Side-chain mutations in a minibinder against a bacterial HIT-like protein

The starting design is a helical minibinder of 87 residues that rests its second and third helices against a bacterial HIT-like protein. All structures and binding effects described here are computed, and none of these binders has been made or assayed.

Target sequence: MATIFDKILSGEIPCHRVWEDDEHLAFLDIQPRVPGHTLVIPKRPTDYLFDLDDASTAKLWIATKKVATLLKERLDCGRVCVSVVGWEVRHVHVHLFPTNSIADVGLGPIDQAAVAGLTEMGRRLAP

Starting design: SVEEELDKVGEKLAKEFKKEIKGKKDLKEVEELFEKYLKKMKDEFKKKAAGLSKQEQHDLAPMELSRIFMRLDSIMKEYMKENGIKN

A model of the two together, with the target as the first chain:
């Protein structure tokens, strides 16, 4: 099933383009959480960020840095925050949020059960 | 407004899409219907926006065409869930 990003990349659905190179496109999120909320995507569809090979991973983060730099300069924000989620659109996309406070990010509450379980989780994940 | 008219026709066409795919078992056929309704809604955008300048159409199109896709996609995801199809 084609994603909305496939339609944007083909030009079938237009976008508010921010930046582009040979392998990546950056454009505004149409459901922005903050002014200037931007997505950076690789043009090649891959569902899960960590299935990218190392070279593709590095190129995506270099592209992301370039876009974050221009957002910070053009929007005069305090900092650009980053997340990768991927549950709704199964095509790798990096969210860039031009922000001025932690409230702009929406981290959610601390999981107190996870706090209580730290020692056990530490043993489980130890090398 | 053009946005309000598009919401109205978009909802009507989305209901028709949902009815037309109901009970169908062939995912390929349902995907073809998705593309058919996407085209119908894009044609409605062109029709409703025809009185706007080219720049106004360009400015409006990202939001409105994305909304069209998301309406159909939501229905498609529901269909896939009801039929045990993993996305």
């Amino acid at each position: 099933m084609a994603t909305i990003f496939d339609k944007i990349l083909s030009g079938e659905i237009p976008c508010h383009r921010v930046w582009e190179d040979d392998e990546h496109l950056a454009f505004l999120d149409i459901q922005p959480r903050v002014p200037g909320h931007t997505l950076v995507i690789p043009k090649r569809p891959t569902d899960y960020l960590f299935d990218l090979d190392d070279a593709s991973t590095a190129k995506l983060w270099i592209a992301t840095k370039k876009v974050a730099t221009l957002l910070k300069e053009r929007l005069d924000c305090g900092r650009v925050c980053v997340s990768v989620v991927g549950w709704e659109v199964r095509h790798v996309h990096v969210h860039l949020f031009p922000t001025n406070s932690i409230a702009d990010v929406g981290l959610g509450p601390i999981d107190q059960a996870a706090v209580a379980g730290l020692t056990e989780m530490g043993r489980r994940l130890a090398p | 407004s053009v946005e309000e008219e598009l919401d109205k026709v978009g909802e009507k066409l989305a209901k028709e899409f949902k009815k037309e795919i109901k009970g169908k078992k062939d995912l390929k056929e349902v995907e073809e219907l998705f593309e058919k309704y996407l085209k119908k809604m894009k044609d409605e955008f062109k029709k409703k926006a025809a009185g706007l300048s080219k720049q106004e159409q360009h400015d409006l199109a990202p939001m409105e065409l994305s909304r069209i896709f998301m309406r159909l996609d939501s229905i498609m995801k529901e269909y896939m869930k009801e039929n045990g199809i993993k996305n």

The binder covers a surface made mostly of loops. Along its third helix, P62 lies against target P14, C15 and H16, L65 against target I13 and P14, and F69 among target T3, I4, K7 and I13. Binder M63, S66 and M70 gather around target I30, and binder K77 hydrogen-bonds to the backbone of target E88. From the second helix, E35 and K42 form salt bridges with target K7 and E12, respectively. The target's first residue, M1, meets binder E31, F34 and M76. Each mutant is built from, and compared with, the best design so far, called the incumbent.

1. If F69L is engineered into the starting design, the target is predicted to find it a far looser partner. The phenylalanine ring lies among target T3, I4, K7 and I13, but the leucine mutant cannot be placed reliably on the target, so its contacts are unknown. A reasonable inference is that the smaller, branched side chain cannot replace the broad face of the ring. F69 stays.

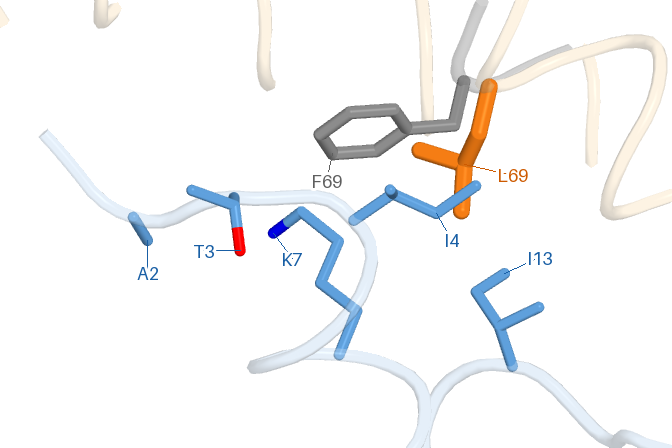
F69L beside target A2, T3, I4, K7 and I13, with the old side chain in gray, the new one in orange and target residues in blue. Each close-up shows one of several predicted models, with close polar atoms joined by dashes; the description keeps to bonds found in a majority of the models.

2. In the model, D59S renders the binder no more or less sticky toward the target. The aspartate, on the third helix, only grazes target H16, and serine does the same. The negative charge appears to contribute little here, and the incumbent is unchanged.

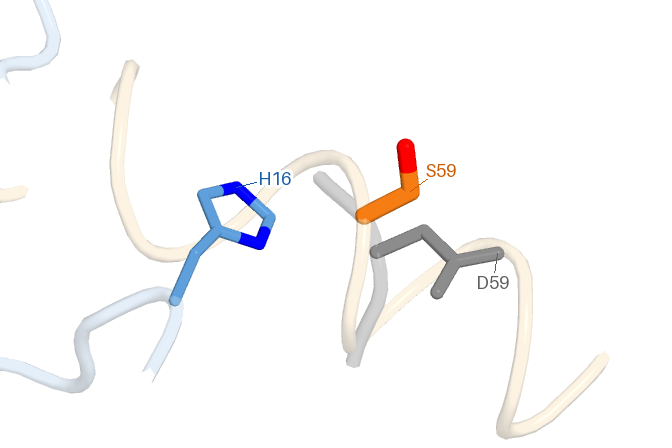
D59S beside target H16.

3. With D59F in place, the target is expected to be engaged worse than by the incumbent. Phenylalanine turns the glancing contact with target H16 into real packing, and binder K42 gains a hydrogen bond to the backbone of target E12. These added contacts do not explain the decline, although a large nonpolar ring may be poorly suited to the edge of the site. D59 is retained.

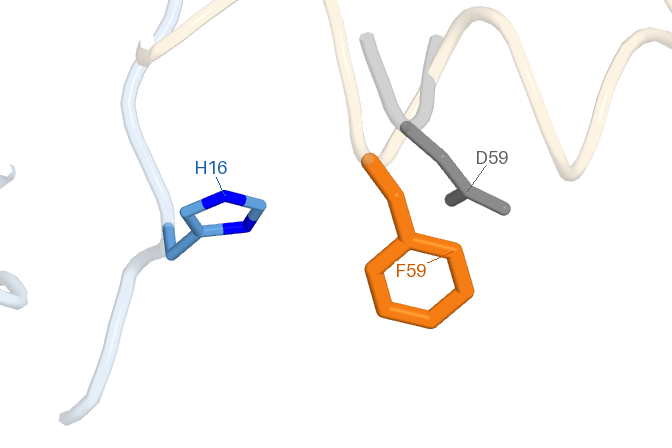
D59F beside target H16.

4. The computed annotation for P62R is affinity-reducing. Arginine keeps the proline's contacts with target P14, C15 and H16, hydrogen-bonds to that histidine and reaches target I30. Its surroundings also shift: binder L38 meets target K7, and binder H58 and A61 meet target P14, while binder L65 leaves that proline and binder S66 leaves target I30. Accommodating a long, charged side chain may cost more than the new contacts return. The mutation is set aside.

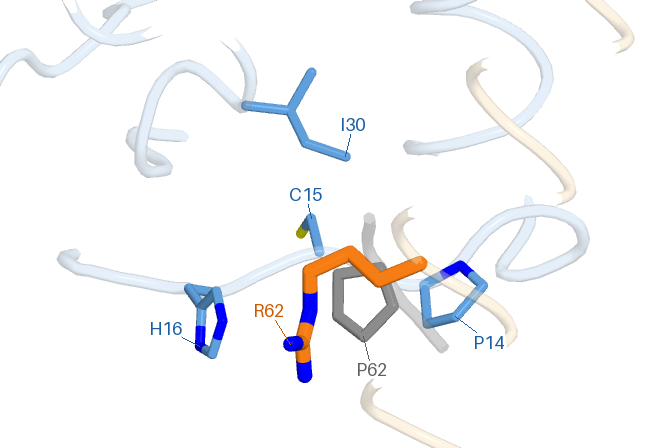
P62R with target P14, C15, H16 and I30.

5. In the case of M76A, predicted binding improves. Methionine and alanine both touch target M1 from the far end of the third helix. With alanine, however, binder M80 also settles against M1, and binder E31 and N87 hydrogen-bond to its backbone, while the bond from binder K77 to target E88 is lost. The smaller side chain plausibly makes room for the target's amino terminus to nestle in. This mutant becomes the incumbent.

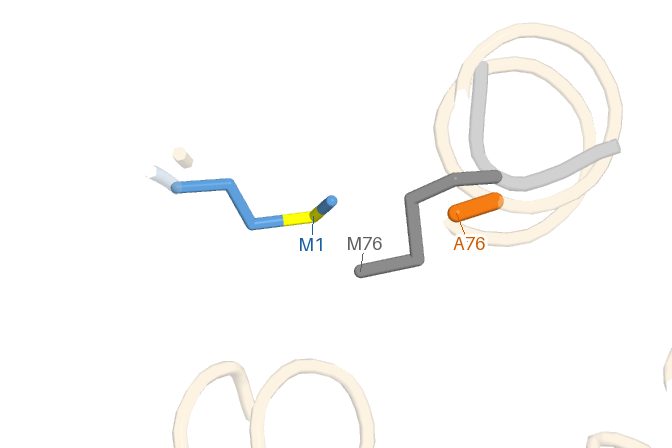
M76A beside target M1.

6. The N87W mutant is set against the new incumbent, and its modelled binding is found to be inferior. Asparagine, in the binder's terminal loop, hydrogen-bonds to the backbone of target M1, whereas tryptophan finds no lasting contact with the target. The mutation seems to trade a useful polar interaction for unused bulk, and it is dropped.

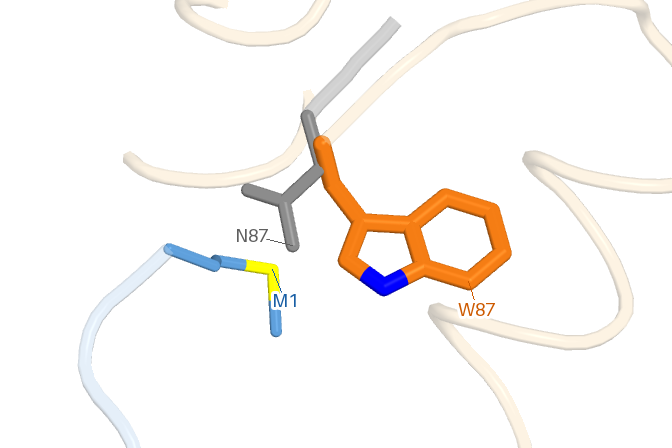
N87W beside target M1.

7. If F69W is introduced, the binder is predicted to become a far looser partner. Tryptophan still lies against target T3, I4 and I13, but no longer against K7. Binder A76 also loses target M1, though binder K42 gains packing against target E12. The larger ring may pry the target's amino-terminal segment out of position. Together with the leucine result, this suggests a site closely matched to phenylalanine, which is kept.

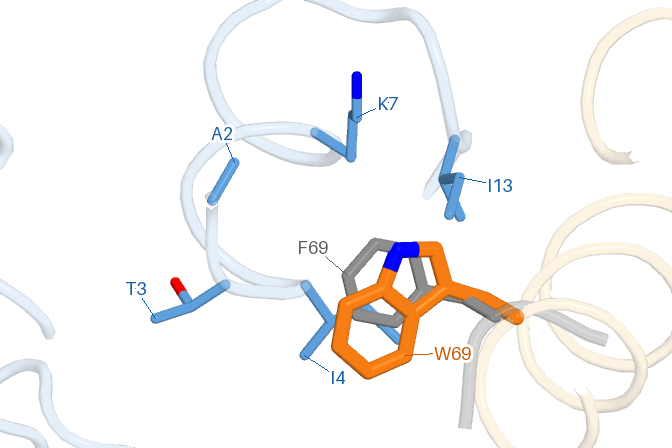
F69W with target A2, T3, I4, K7 and I13.

8. By prediction, E35Q renders the binder less sticky toward the target. The glutamate on the second helix forms a salt bridge with target K7 but also sits near the like charge of target E12. Neutral glutamine only brushes both residues. Attraction and repulsion are removed together, and the result implies that the attraction matters more. E35 stays.

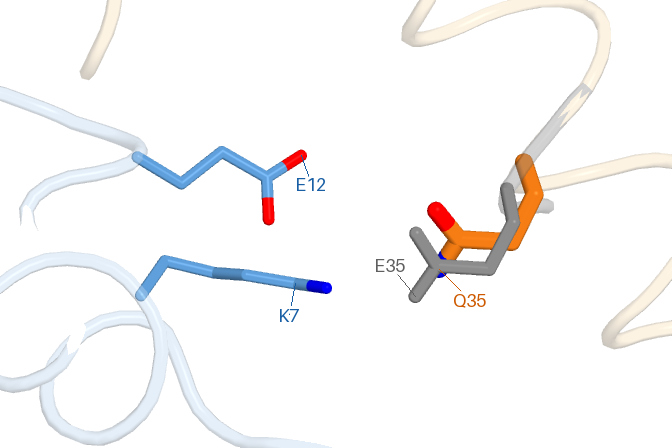
E35Q with target K7 and E12.

9. With N87D in place, the target is expected to be engaged about as well as by the incumbent. Aspartate, nearly the same shape as asparagine, preserves the hydrogen bond to the backbone of target M1 and adds some packing against that residue. Neither the packing nor the charge brings an evident advantage, so N87 remains.

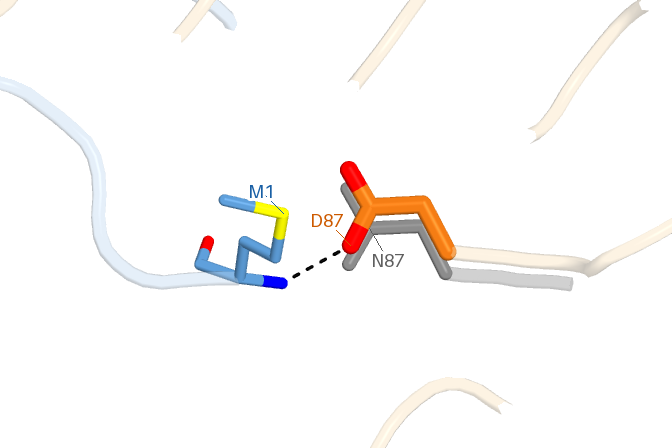
N87D beside target M1.

10. The computed annotation for S66T is affinity-neutral. Serine, midway along the third helix, touches target I30. Threonine carries an extra methyl group and reaches target I4 as well. There appears to be room for the addition but little reward for it, and it is not carried forward.

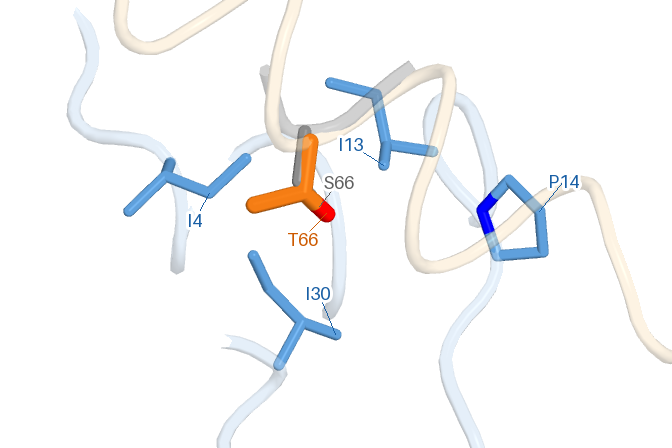
S66T with target I4, I13, P14 and I30.

11. As for L65Y, predicted binding is essentially unaffected. Tyrosine covers target I13 and P14 just as leucine does, and binder K42 picks up packing against target E12. This nonpolar patch seems to accept either an aliphatic or an aromatic partner. The incumbent keeps L65.

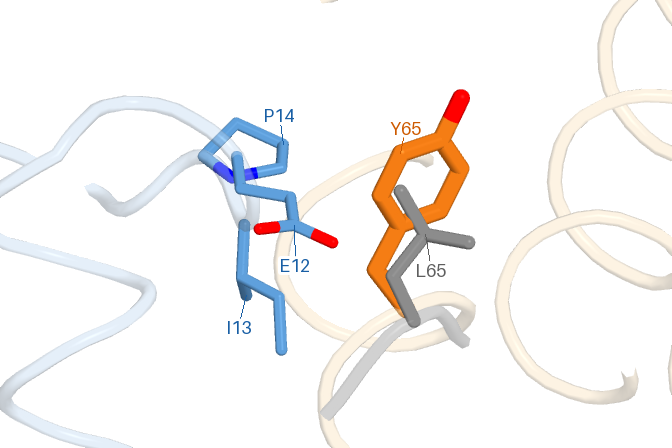
L65Y with target E12, I13 and P14.

12. The P62V mutant is set against the incumbent, and its modelled binding is found to be far superior. Valine lies against the same target P14, C15 and H16 as proline. Nearby, binder H58 gains a hydrogen bond to the backbone of target C15 and binder K42 packs against target E12, while binder L65 loses target P14. Proline lacks the amide hydrogen that would normally bond to the preceding helical turn, so valine may let the helix settle better around H58. Removing proline cannot be the whole explanation, because arginine fares poorly here; a compact side chain probably matters too. The incumbent now carries M76A and P62V.

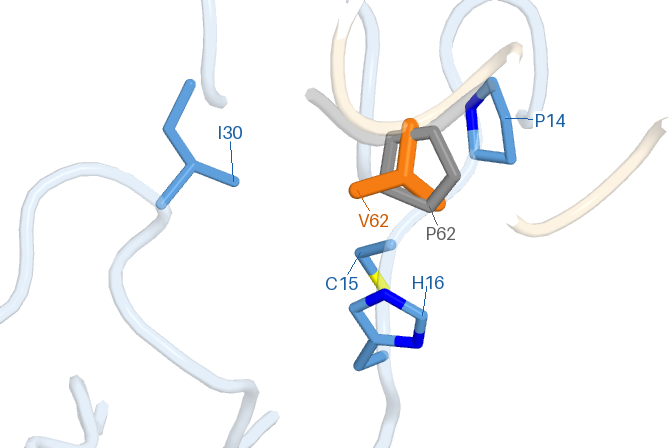
P62V with target P14, C15, H16 and I30.

13. If R71K is engineered into this binder, the target is predicted to find it a practically unchanged partner. Although the position lies on the third helix, neither side chain makes sustained contact with the target, and the positive charge is conserved. R71 is retained.

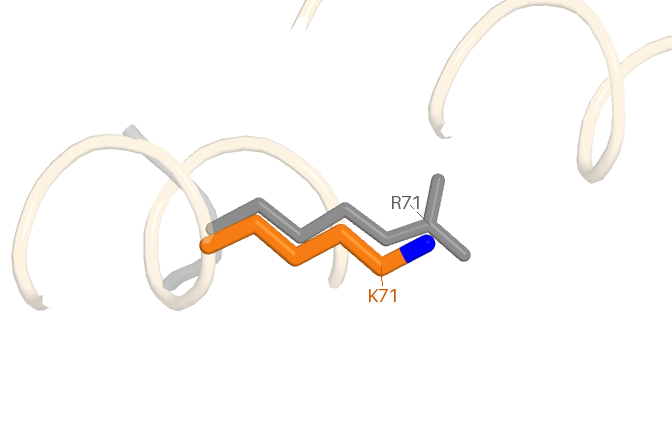
R71K, with no target residue near enough to be drawn.

14. In the model, V62T leaves the binder about as sticky toward the target as before. Threonine has the branched shape of valine, with a hydroxyl in place of a methyl, and keeps the contacts with target P14, C15 and H16. This suggests that size and shape count for more here than a strictly nonpolar character. V62 stays.

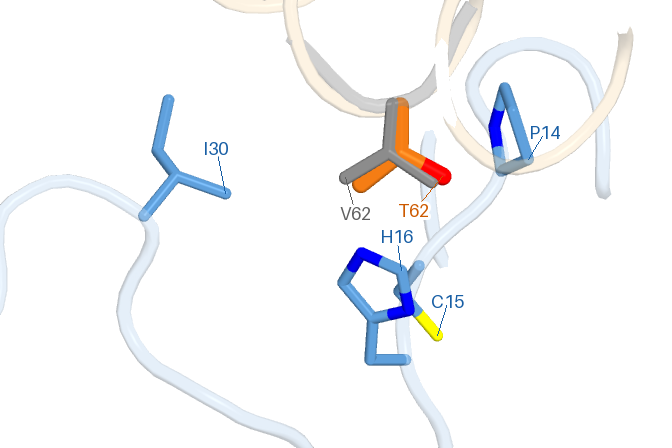
V62T with target P14, C15, H16 and I30.

15. With K42Y in place, the target is expected to be held about as well as by the incumbent. Lysine, on the second helix, both packs against target E12 and forms a salt bridge with it. Tyrosine keeps the packing and offers a hydrogen bond instead, which apparently compensates for the lost charge pair. The incumbent keeps K42.

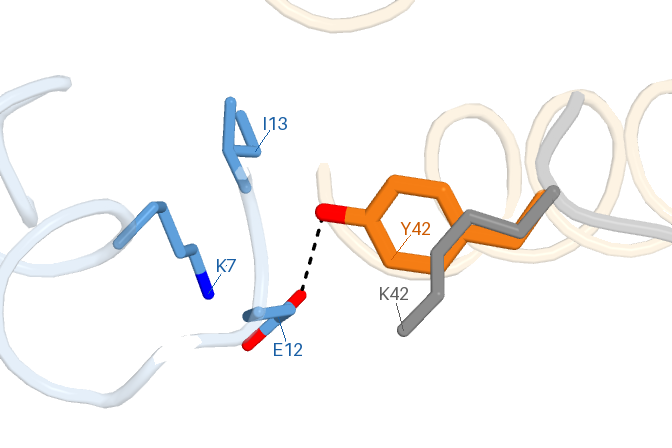
K42Y with target K7, E12 and I13.

16. The computed annotation for L38A is strongly affinity-reducing. In the incumbent, this second-helix leucine lies against target K7, whereas alanine maintains no contact with the target. A lysine has a long hydrocarbon stem beneath its charge, and leucine probably helps to bury it beside binder F69. The leucine may also brace the binder's own helices. L38 is retained.

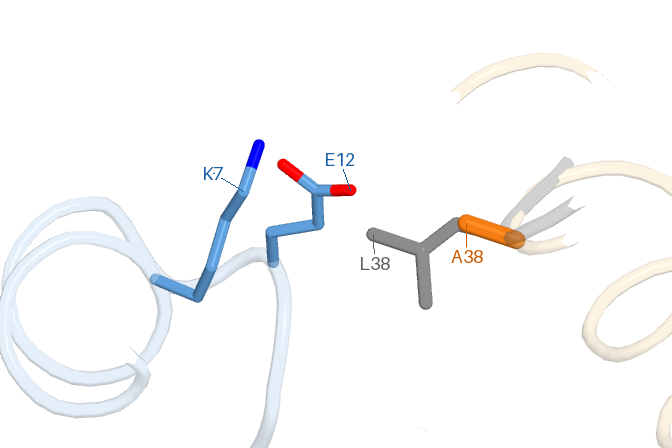
L38A with target K7 and E12.

17. When N87D is tried again, now alongside V62, predicted binding is essentially unaffected. Aspartate holds the same hydrogen bond to the backbone of target M1 as asparagine, this time without added packing. The two residues appear interchangeable in both backgrounds, and the incumbent stands.

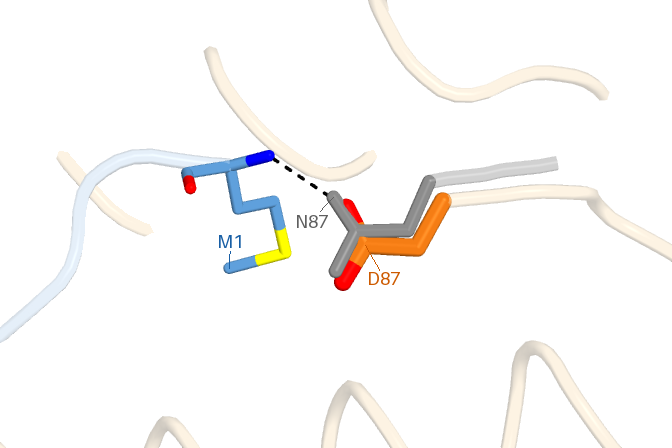
N87D beside target M1.

The best design of the series carries P62V and M76A. It is predicted to bind far better than the starting design, and its interface is modelled with confidence.

Final design: SVEEELDKVGEKLAKEFKKEIKGKKDLKEVEELFEKYLKKMKDEFKKKAAGLSKQEQHDLAVMELSRIFMRLDSIAKEYMKENGIKN

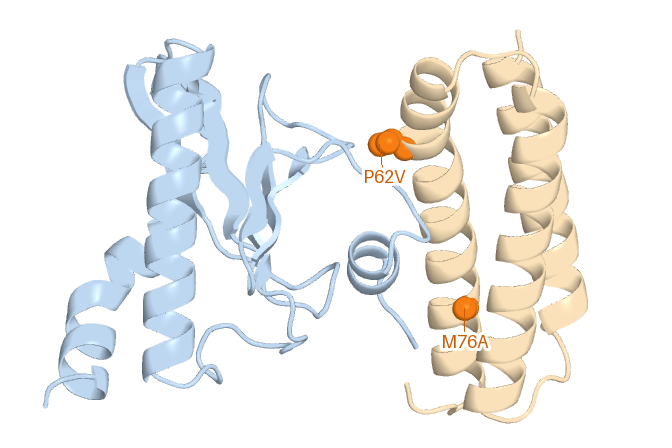
The whole final complex, with the target in pale blue, the binder in pale orange and the side chains changed by P62V and M76A as orange spheres.

The predictions favor a binder that fits closely around target K7 and its neighbors. That calls for phenylalanine at binder position 69, the bulk of leucine at 38 and a negative charge at 35. Against target P14, C15 and H16, they favor a compact, branched residue at binder position 62, either valine or threonine. Around target M1, they favor a small residue such as alanine at binder position 76 and a short hydrogen-bonding one, asparagine or aspartate, at 87. Binder positions 42, 65, 66 and 71 tolerate the substitutions tried.

The changes to avoid most, on these predictions, are replacing binder F69 with leucine or tryptophan and trimming L38 to alanine. Also disfavored in the binder are proline or arginine at 62, methionine at 76, neutral glutamine at 35 and large aromatic rings at 59 or 87. Added contacts alone are a poor guide, because both gains in predicted binding come from side chains that keep their own target partners while other binder residues engage more fully.